# Nanobody substitutions against ribosomal RNA small subunit methyltransferase G

The target was bacterial ribosomal RNA small subunit methyltransferase G.

Target sequence: MSERFIKTLSEGLSIMNLNPQGEVLRSFATYFNELKRWSAAYNITSLRDEREIALMLFLDSLLYLRAFRQKPGLKILDVGSGGGFPGLVIKVAIPMVEVTLLEPSRKRVAFLRHIIKKLKLHGADVVQGSIEDFVKVPRLYDVITTKALFRLYDFITKAAPLISDGGILVLSKGPNYGEELDEAERKLQERIKDYSIDIIPLAIPTTGIERNIIVVKKQNPSDTPGR

Starting nanobody, numbered sequentially along the chain rather than by an antibody scheme: QVQLVESGGGLVQAGGSLRLSCAASGYTSSLVIVGWFRQAPGKEREGVAAMNWDTGQTLYADSVKGRFTISRDKGKNTVYLQMDSLKPEDTATYYCAALTTDTTTARWSHWGQGTQVTVSS

Predicted complex (target, then binder):
Amino acid sequence: MSERFIKTLSEGLSIMNLNPQGEVLRSFATYFNELKRWSAAYNITSLRDEREIALMLFLDSLLYLRAFRQKPGLKILDVGSGGGFPGLVIKVAIPMVEVTLLEPSRKRVAFLRHIIKKLKLHGADVVQGSIEDFVKVPRLYDVITTKALFRLYDFITKAAPLISDGGILVLSKGPNYGEELDEAERKLQERIKDYSIDIIPLAIPTTGIERNIIVVKKQNPSDTPGR
Amino acid sequence: QVQLVESGGGLVQAGGSLRLSCAASGYTSSLVIVGWFRQAPGKEREGVAAMNWDTGQTLYADSVKGRFTISRDKGKNTVYLQMDSLKPEDTATYYCAALTTDTTTARWSHWGQGTQVTVSS
């Protein structure tokens, strides 16, 4: 049924030194099967090939685990979650974290809620909306993720009100990420001092596809509240 | 509703051990994940250890791996935290918490009142 997906996923997990319990693998198989079913009707993703989905959506999302230390109760926001990448994949992999999936598309929100119910996930919720509206209610997150939706500068500025003290933003970029770093430094000017930016150079397992995980950390104690 | 009551806190010398207990009562069939959080003075509350109630799968914060062990006794509806090789930085109020099927939020929603652990050097 999903043999090629599971084979590809398991090979990649092994390379990443991730060895999830069998129930986690079964959850990913269920997620994959529902993704295919819903995408036939609602275009949740344009990808159709099982290997490509395992690599470009699931394993690609799991690279984000390299950006943060895991602990119970970690609060994660995934902006523009789409079909749940990376946020819902992270939640399936580490069920003791809290995940909020922010997604403007009605169809994708319905899909995300369906998966959460189908997998009986607890500690995950979906908010329909844009980050521009979401920031209007005070909430803070330890890890804020996005996948291929924002340029670095835009994500920093839009997500800044939501970052807890010591919290991080996480993005994944291809080989040309240097241009986005230069843009962010230029446009933030003095505000760049409020952040530190680290790059974790990775690749999608079993491939040579470069993924640079950009980690933007909010610097601890500011004497300039409200910037 | 699930109710959680911690016990076992106290004063201990660095290098010593303590075992915390958390008795769950009420709608305990709703338990999904149980865990321990701690809050030191002037710091935010942080997750320490958690366990899936049914499967026994665990997650530990890096700061306690190899020193702390979470366990449970399903027959007594009790979760434990065995704390070994204690350090002064482990000094905190320790809270038992649960993620359950019966909450209207997707968050750790059930909390005990906490038990104090003080590790002296």

Every structure here was computed, and every judgement of binding is a prediction drawn from a modelled interface, not a measurement.

## Round 1: R107L

With R107L, in CDR3, the modelled interface deteriorated sharply. The binder's Arg107 had formed a salt bridge with Glu98, on a strand of the target, whereas the leucine variant could not be docked with confidence. Leucine is shorter and uncharged, so the likely cost was leaving a carboxylate without its partner. The starting design remained the baseline.

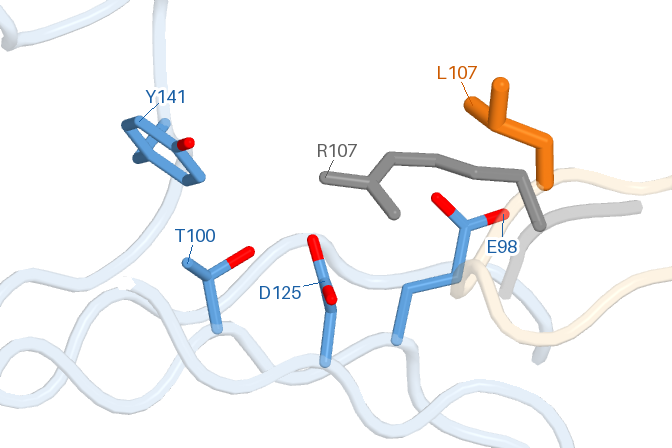
R107L, with the old side chain in gray, the new one in orange, and target residues Glu98, Thr100, Asp125 and Tyr141 in blue. The close-ups each come from a single predicted structure, whose polar contacts are dashed; only those that persist from model to model count as bonds in the text.

## Round 2: L59K

The CDR2 substitution L59K also caused a large deterioration in the modelled interface. Leu59 had rested against the target's Lys71, Pro72 and Met96; with lysine, no reliable binding mode emerged. Proline and methionine offer a nonpolar surface well suited to leucine. A lysine would plausibly bring an unpaired charge onto that surface, close to the like charge of target Lys71. Leucine was retained.

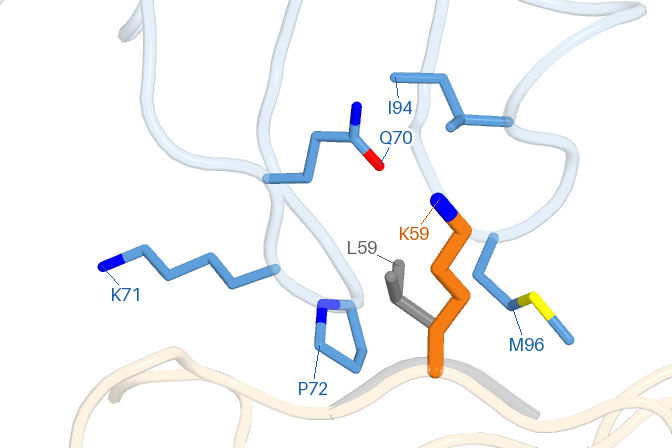
L59K, overlaid on the earlier design's pose, with target Gln70, Lys71, Pro72, Ile94 and Met96.

## Round 3: T101S

T101S, in CDR3, improved the modelled interface. Thr101 had packed against His122 in a target loop, while serine only grazed it. Less contact does not by itself explain a gain. One possibility is that removing the methyl group, while keeping the hydroxyl, let CDR3 settle more easily beside the histidine. The Ser101 design became the baseline.

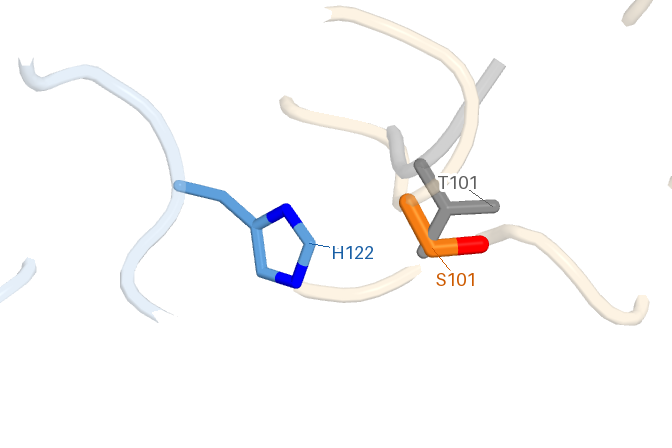
T101S beside target His122.

## Round 4: T58G + L59F

The modelled interface deteriorated when T58G + L59F was introduced into CDR2. Thr58 had brushed the target's Met96, and glycine made no lasting contact. Leu59 had spanned target Gln70, Lys71, Pro72 and Met96, whereas phenylalanine lay against Pro95 and Met96, giving up the first three.

Elsewhere, the binder's Ile33 lost its contact with Met96, and its Arg107 came near the like charge of target Lys75. Binder Trp108 gained packing and a backbone hydrogen bond at Met96, but this did not rescue the design. The aromatic ring may have fitted poorly, or glycine may have loosened CDR2; the pair could not distinguish these causes. Neither substitution was kept.

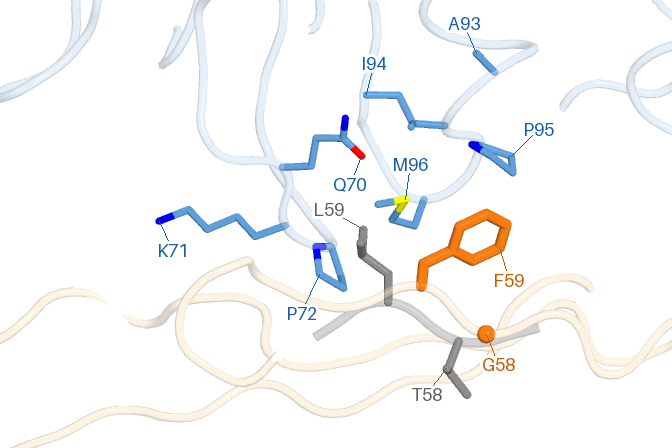
T58G + L59F, with target residues including Gln70, Lys71, Pro72, Pro95 and Met96.

## Round 5: V32H + S101Y

Combining V32H in CDR1 with S101Y in CDR3 made the modelled interface deteriorate. Val32 had packed against the target's His122, but the histidine replacing it only skimmed that residue and target Lys120. At position 101, tyrosine turned serine's light touch on His122 into fuller packing.

The binder's Thr100 also gained a backbone hydrogen bond to His122, and its Trp108 gained packing and a hydrogen bond at target Met96. These additions did not explain the decline. Two new rings around one target histidine may have crowded the site, although neither could be blamed individually. The baseline stood.

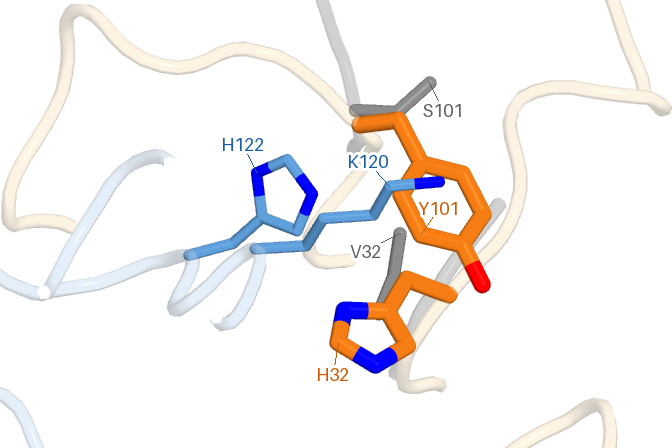
V32H + S101Y near target Lys120 and His122.

## Round 6: T58V + L59P

T58V + L59P brought a steep deterioration of the modelled interface. The light contact of Thr58 with target Met96 and the broad packing of Leu59 gave way to a complex with no dependable pose. Valine keeps threonine's shape without its hydroxyl, while proline restricts the backbone and removes an amide hydrogen. Proline seemed the more disruptive change, but this round alone could not show that. Both were discarded.

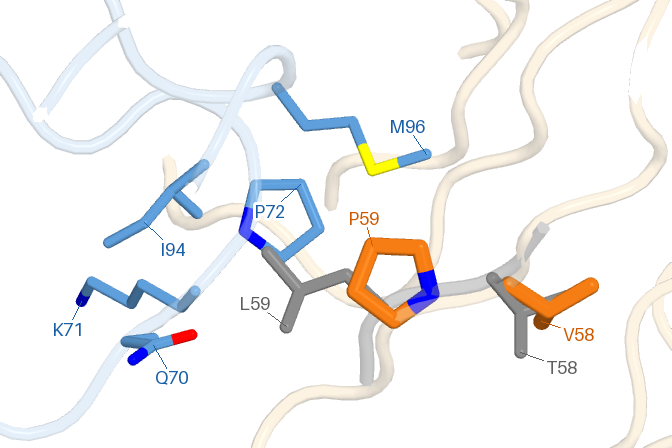
T58V + L59P, overlaid on the earlier design's pose, with target Gln70, Lys71, Pro72, Ile94 and Met96.

## Round 7: W108R

After W108R in CDR3, the modelled interface deteriorated severely. Trp108 had lain against the target's Gly73 and Glu98 and made a backbone hydrogen bond to the latter. The arginine variant had no well-defined placement on the target. Although arginine could in principle pair with Glu98, the result suggested that a broad, rigid ring mattered more here than another positive charge. Tryptophan stayed.

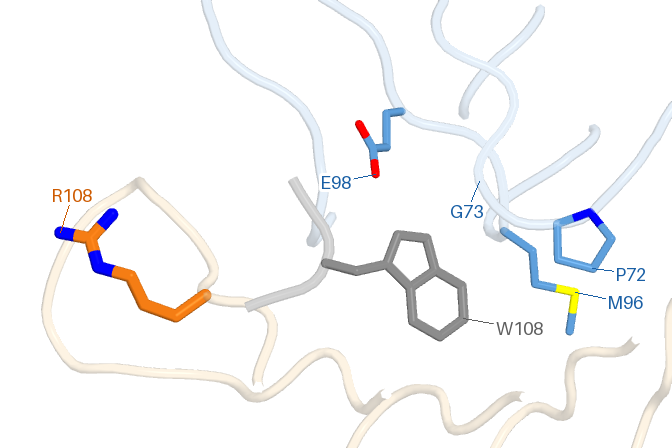
W108R, overlaid on the earlier design's pose, with target Pro72, Gly73, Met96 and Glu98.

## Round 8: L99I

L99I merely exchanged isomers in CDR3, yet the modelled interface deteriorated greatly. In the baseline, Leu99 had lightly touched target Pro95, His122 and Gly123. Isoleucine packed against His122 alone, and the binder's Ile33 lost its packing on Pro95. Isoleucine branches closer to the backbone, which may have shifted the loop and its neighbours, though these modest contact changes hardly accounted for so large an effect. The baseline kept Leu99.

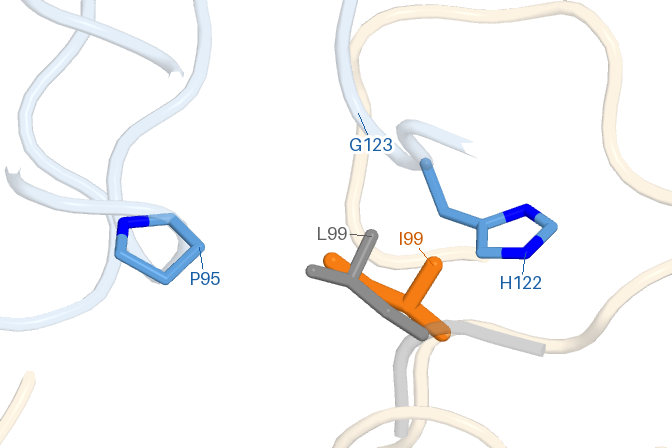
L99I, with target Pro95, His122 and Gly123.

## Round 9: N52T

An improvement in the modelled interface followed N52T, in CDR2. Asn52 had just reached the target's Met96, and threonine lightly touched both Pro95 and Met96. Other binder residues gained more: Gln57 packed against Pro95, while Trp108 packed against Met96 and hydrogen-bonded to its backbone.

A compact side chain with a methyl group plausibly suited this nonpolar patch better than an amide, letting the surrounding residues close in. The same Trp108 contacts had appeared in the poorer designs of rounds 4 and 5, so they were no guarantee of improvement. Thr52 joined Ser101 in the baseline.

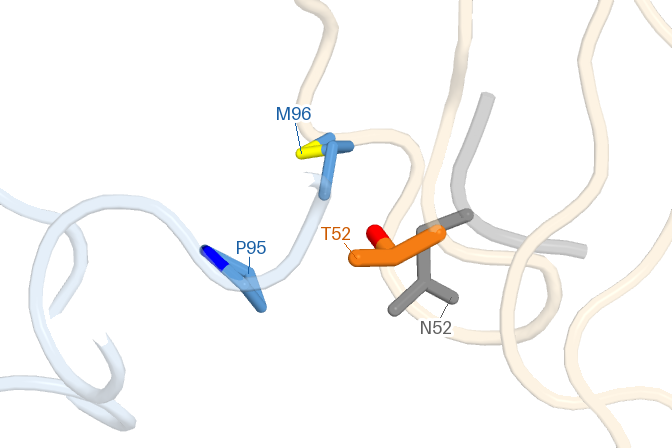
N52T beside target Pro95 and Met96.

## Round 10: T55S

T55S left the modelled interface essentially unchanged. Thr55, in CDR2, had packed against Glu23 on a target helix, while serine instead brushed the nearby Gln21. Losing that packing at no evident cost suggested a peripheral position, tolerant of either small hydroxyl-bearing residue. The baseline continued with Thr55.

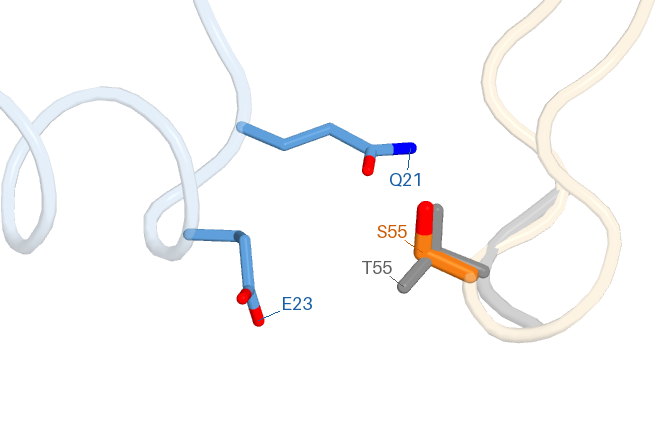
T55S, with target Gln21 and Glu23.

## Round 11: L59P

On its own, L59P made the modelled interface deteriorate drastically. Leu59 had again covered target Gln70, Lys71, Pro72 and Met96, and the proline variant found no convincing pose. Proline was therefore damaging without the T58V that accompanied it in round 6. It probably lacked the reach to span this surface and may have distorted the binder's backbone. Together with the phenylalanine variant, this hinted that shape mattered as well as nonpolar character. Leu59 remained.

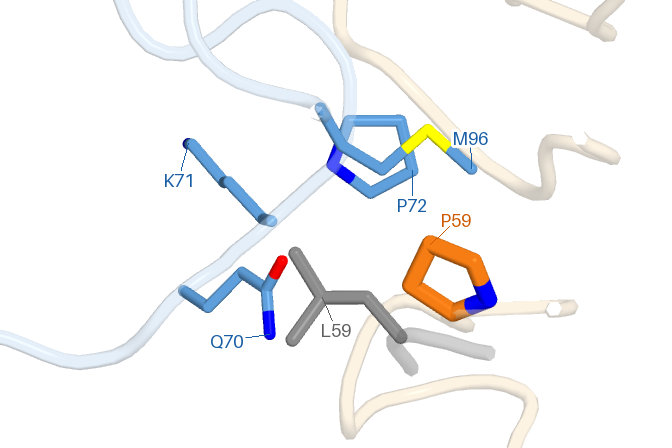
L59P, with target Gln70, Lys71, Pro72 and Met96.

## Round 12: T52Y + A106L

The modelled interface deteriorated heavily with T52Y + A106L. Thr52 in CDR2 had sat lightly against target Pro95 and Met96, and Ala106 in CDR3 had packed against Ala124 and Asp125 on a target strand. With both enlarged, the binder could not be placed reliably. Either side chain might have held the proteins apart where a small one had fitted, but their effects were not separable. Neither was carried forward.

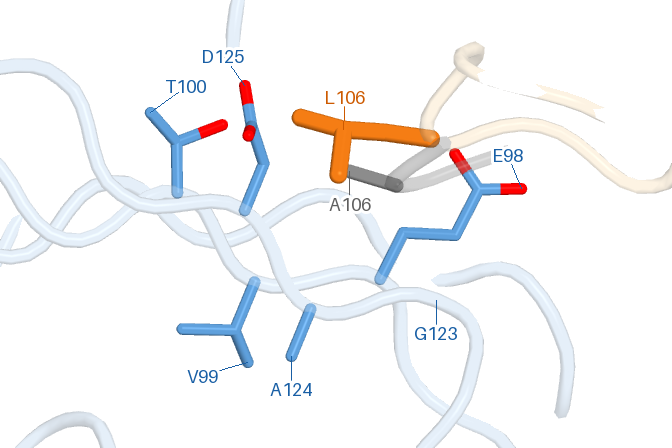
A106L, with target Glu98, Val99, Thr100, Gly123, Ala124 and Asp125.

## Round 13: V32A + D102S

With V32A in CDR1 and D102S in CDR3, the modelled interface improved. Alanine preserved the packing that Val32 had made against target His122, and neither aspartate nor serine at position 102 contacted the target consistently. The differences lay elsewhere in the binder: Gln57 gained a hydrogen bond to the backbone of target Ala93, Thr100 gained a backbone hydrogen bond to His122, and Ala106 lost its contact with Asp125.

A smaller residue at 32 may have allowed a closer approach, or removing the charge at 102 may have changed how CDR3 sat. Neither could take sole credit, and both entered the baseline.

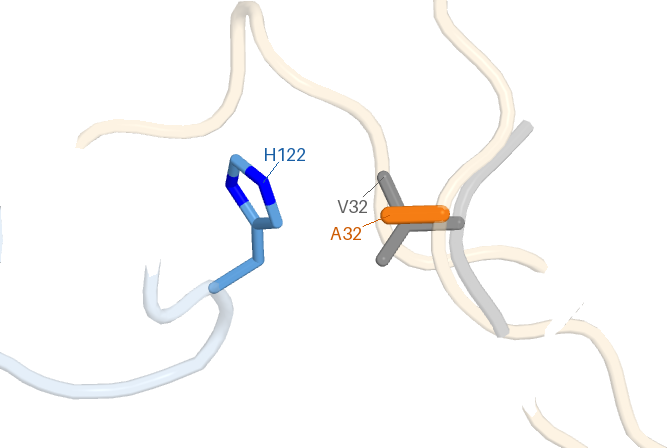
V32A beside target His122.

## Round 14: A106I

A106I led to a pronounced deterioration of the modelled interface. Ala106 had packed against target Ala124 alone, while isoleucine reached Gly123, Ala124 and Asp125. However, the binder's Trp108 lost both its packing and its hydrogen bond at target Met96. The added bulk seemed to buy local contact by displacing CDR3, a reading also consistent with the leucine variant of round 12. Alanine was kept.

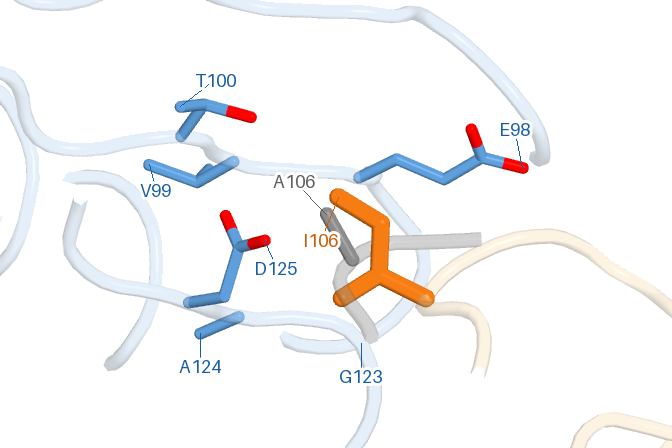
A106I, with target Glu98, Val99, Thr100, Gly123, Ala124 and Asp125.

## Round 15: A50R + S101R

Under A50R + S101R, the modelled interface deteriorated markedly. Ala50 in CDR2 had nestled against target Pro72 and Met96, and Ser101 in CDR3 had grazed His122. The double variant yielded no credible pose. A long, charged side chain would be hard to accommodate on the nonpolar surface facing position 50, and bulk at 101 had accompanied a decline in round 5. Either could have been responsible, and the baseline was unchanged.

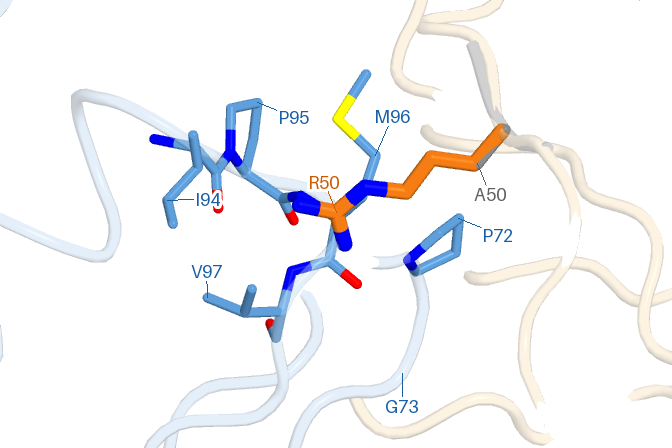
A50R, overlaid on the earlier design's pose, with target residues including Pro72, Gly73, Pro95 and Met96.

## The resulting design

The best design was that of round 13, carrying V32A + N52T + T101S + D102S. Its modelled interface was greatly improved over the starting one and was predicted with confidence.

Final sequence: QVQLVESGGGLVQAGGSLRLSCAASGYTSSLAIVGWFRQAPGKEREGVAAMTWDTGQTLYADSVKGRFTISRDKGKNTVYLQMDSLKPEDTATYYCAALTSSTTTARWSHWGQGTQVTVSS

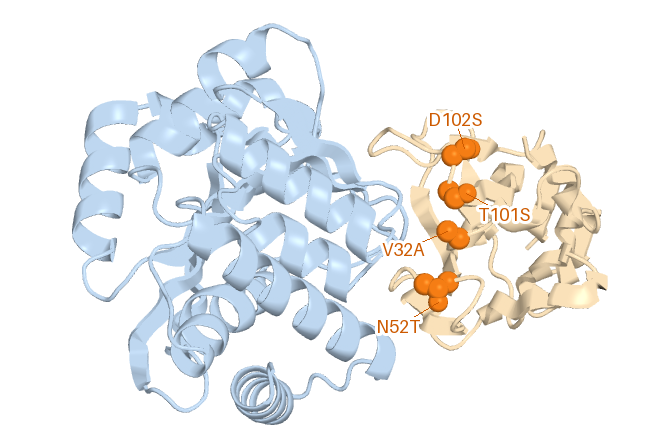
The whole final complex, with the target in pale blue, the binder in pale orange and the side chains that differ from the start as orange spheres.

## What the target wants from a binder

The predictions favoured close nonpolar packing on the target's Pro72, Pro95 and Met96, supplied by the binder's Ile33, Phe37, Ala50 and Leu59, with Gln57 adding packing and a hydrogen bond to the Ala93 backbone. Leucine was preferred at 59, and the compact threonine at 52.

At target Glu98, they favoured Arg107 and the broad ring of Trp108, which also engaged Met96. The arginine began in a salt bridge but ended in a packing contact, so its reach may have mattered alongside its charge. Binder Asp62 retained a salt bridge with target Arg69, though its importance was never tested.

Along target His122 to Ala124, the models favoured small binder residues at 32, 101 and 106, leucine at 99, and a backbone hydrogen bond from Thr100. Position 55 accepted either threonine or serine.

The changes to avoid, on these predictions, were lysine or proline at 59, isoleucine at 99, bulk at 106, leucine at 107 and arginine at 108. Large residues at 32, 50, 52 and 101 were also suspect, although they were tried only in pairs. Every substitution that was kept made a side chain somewhat smaller, suggesting that this surface rewarded a close fit more than added bulk.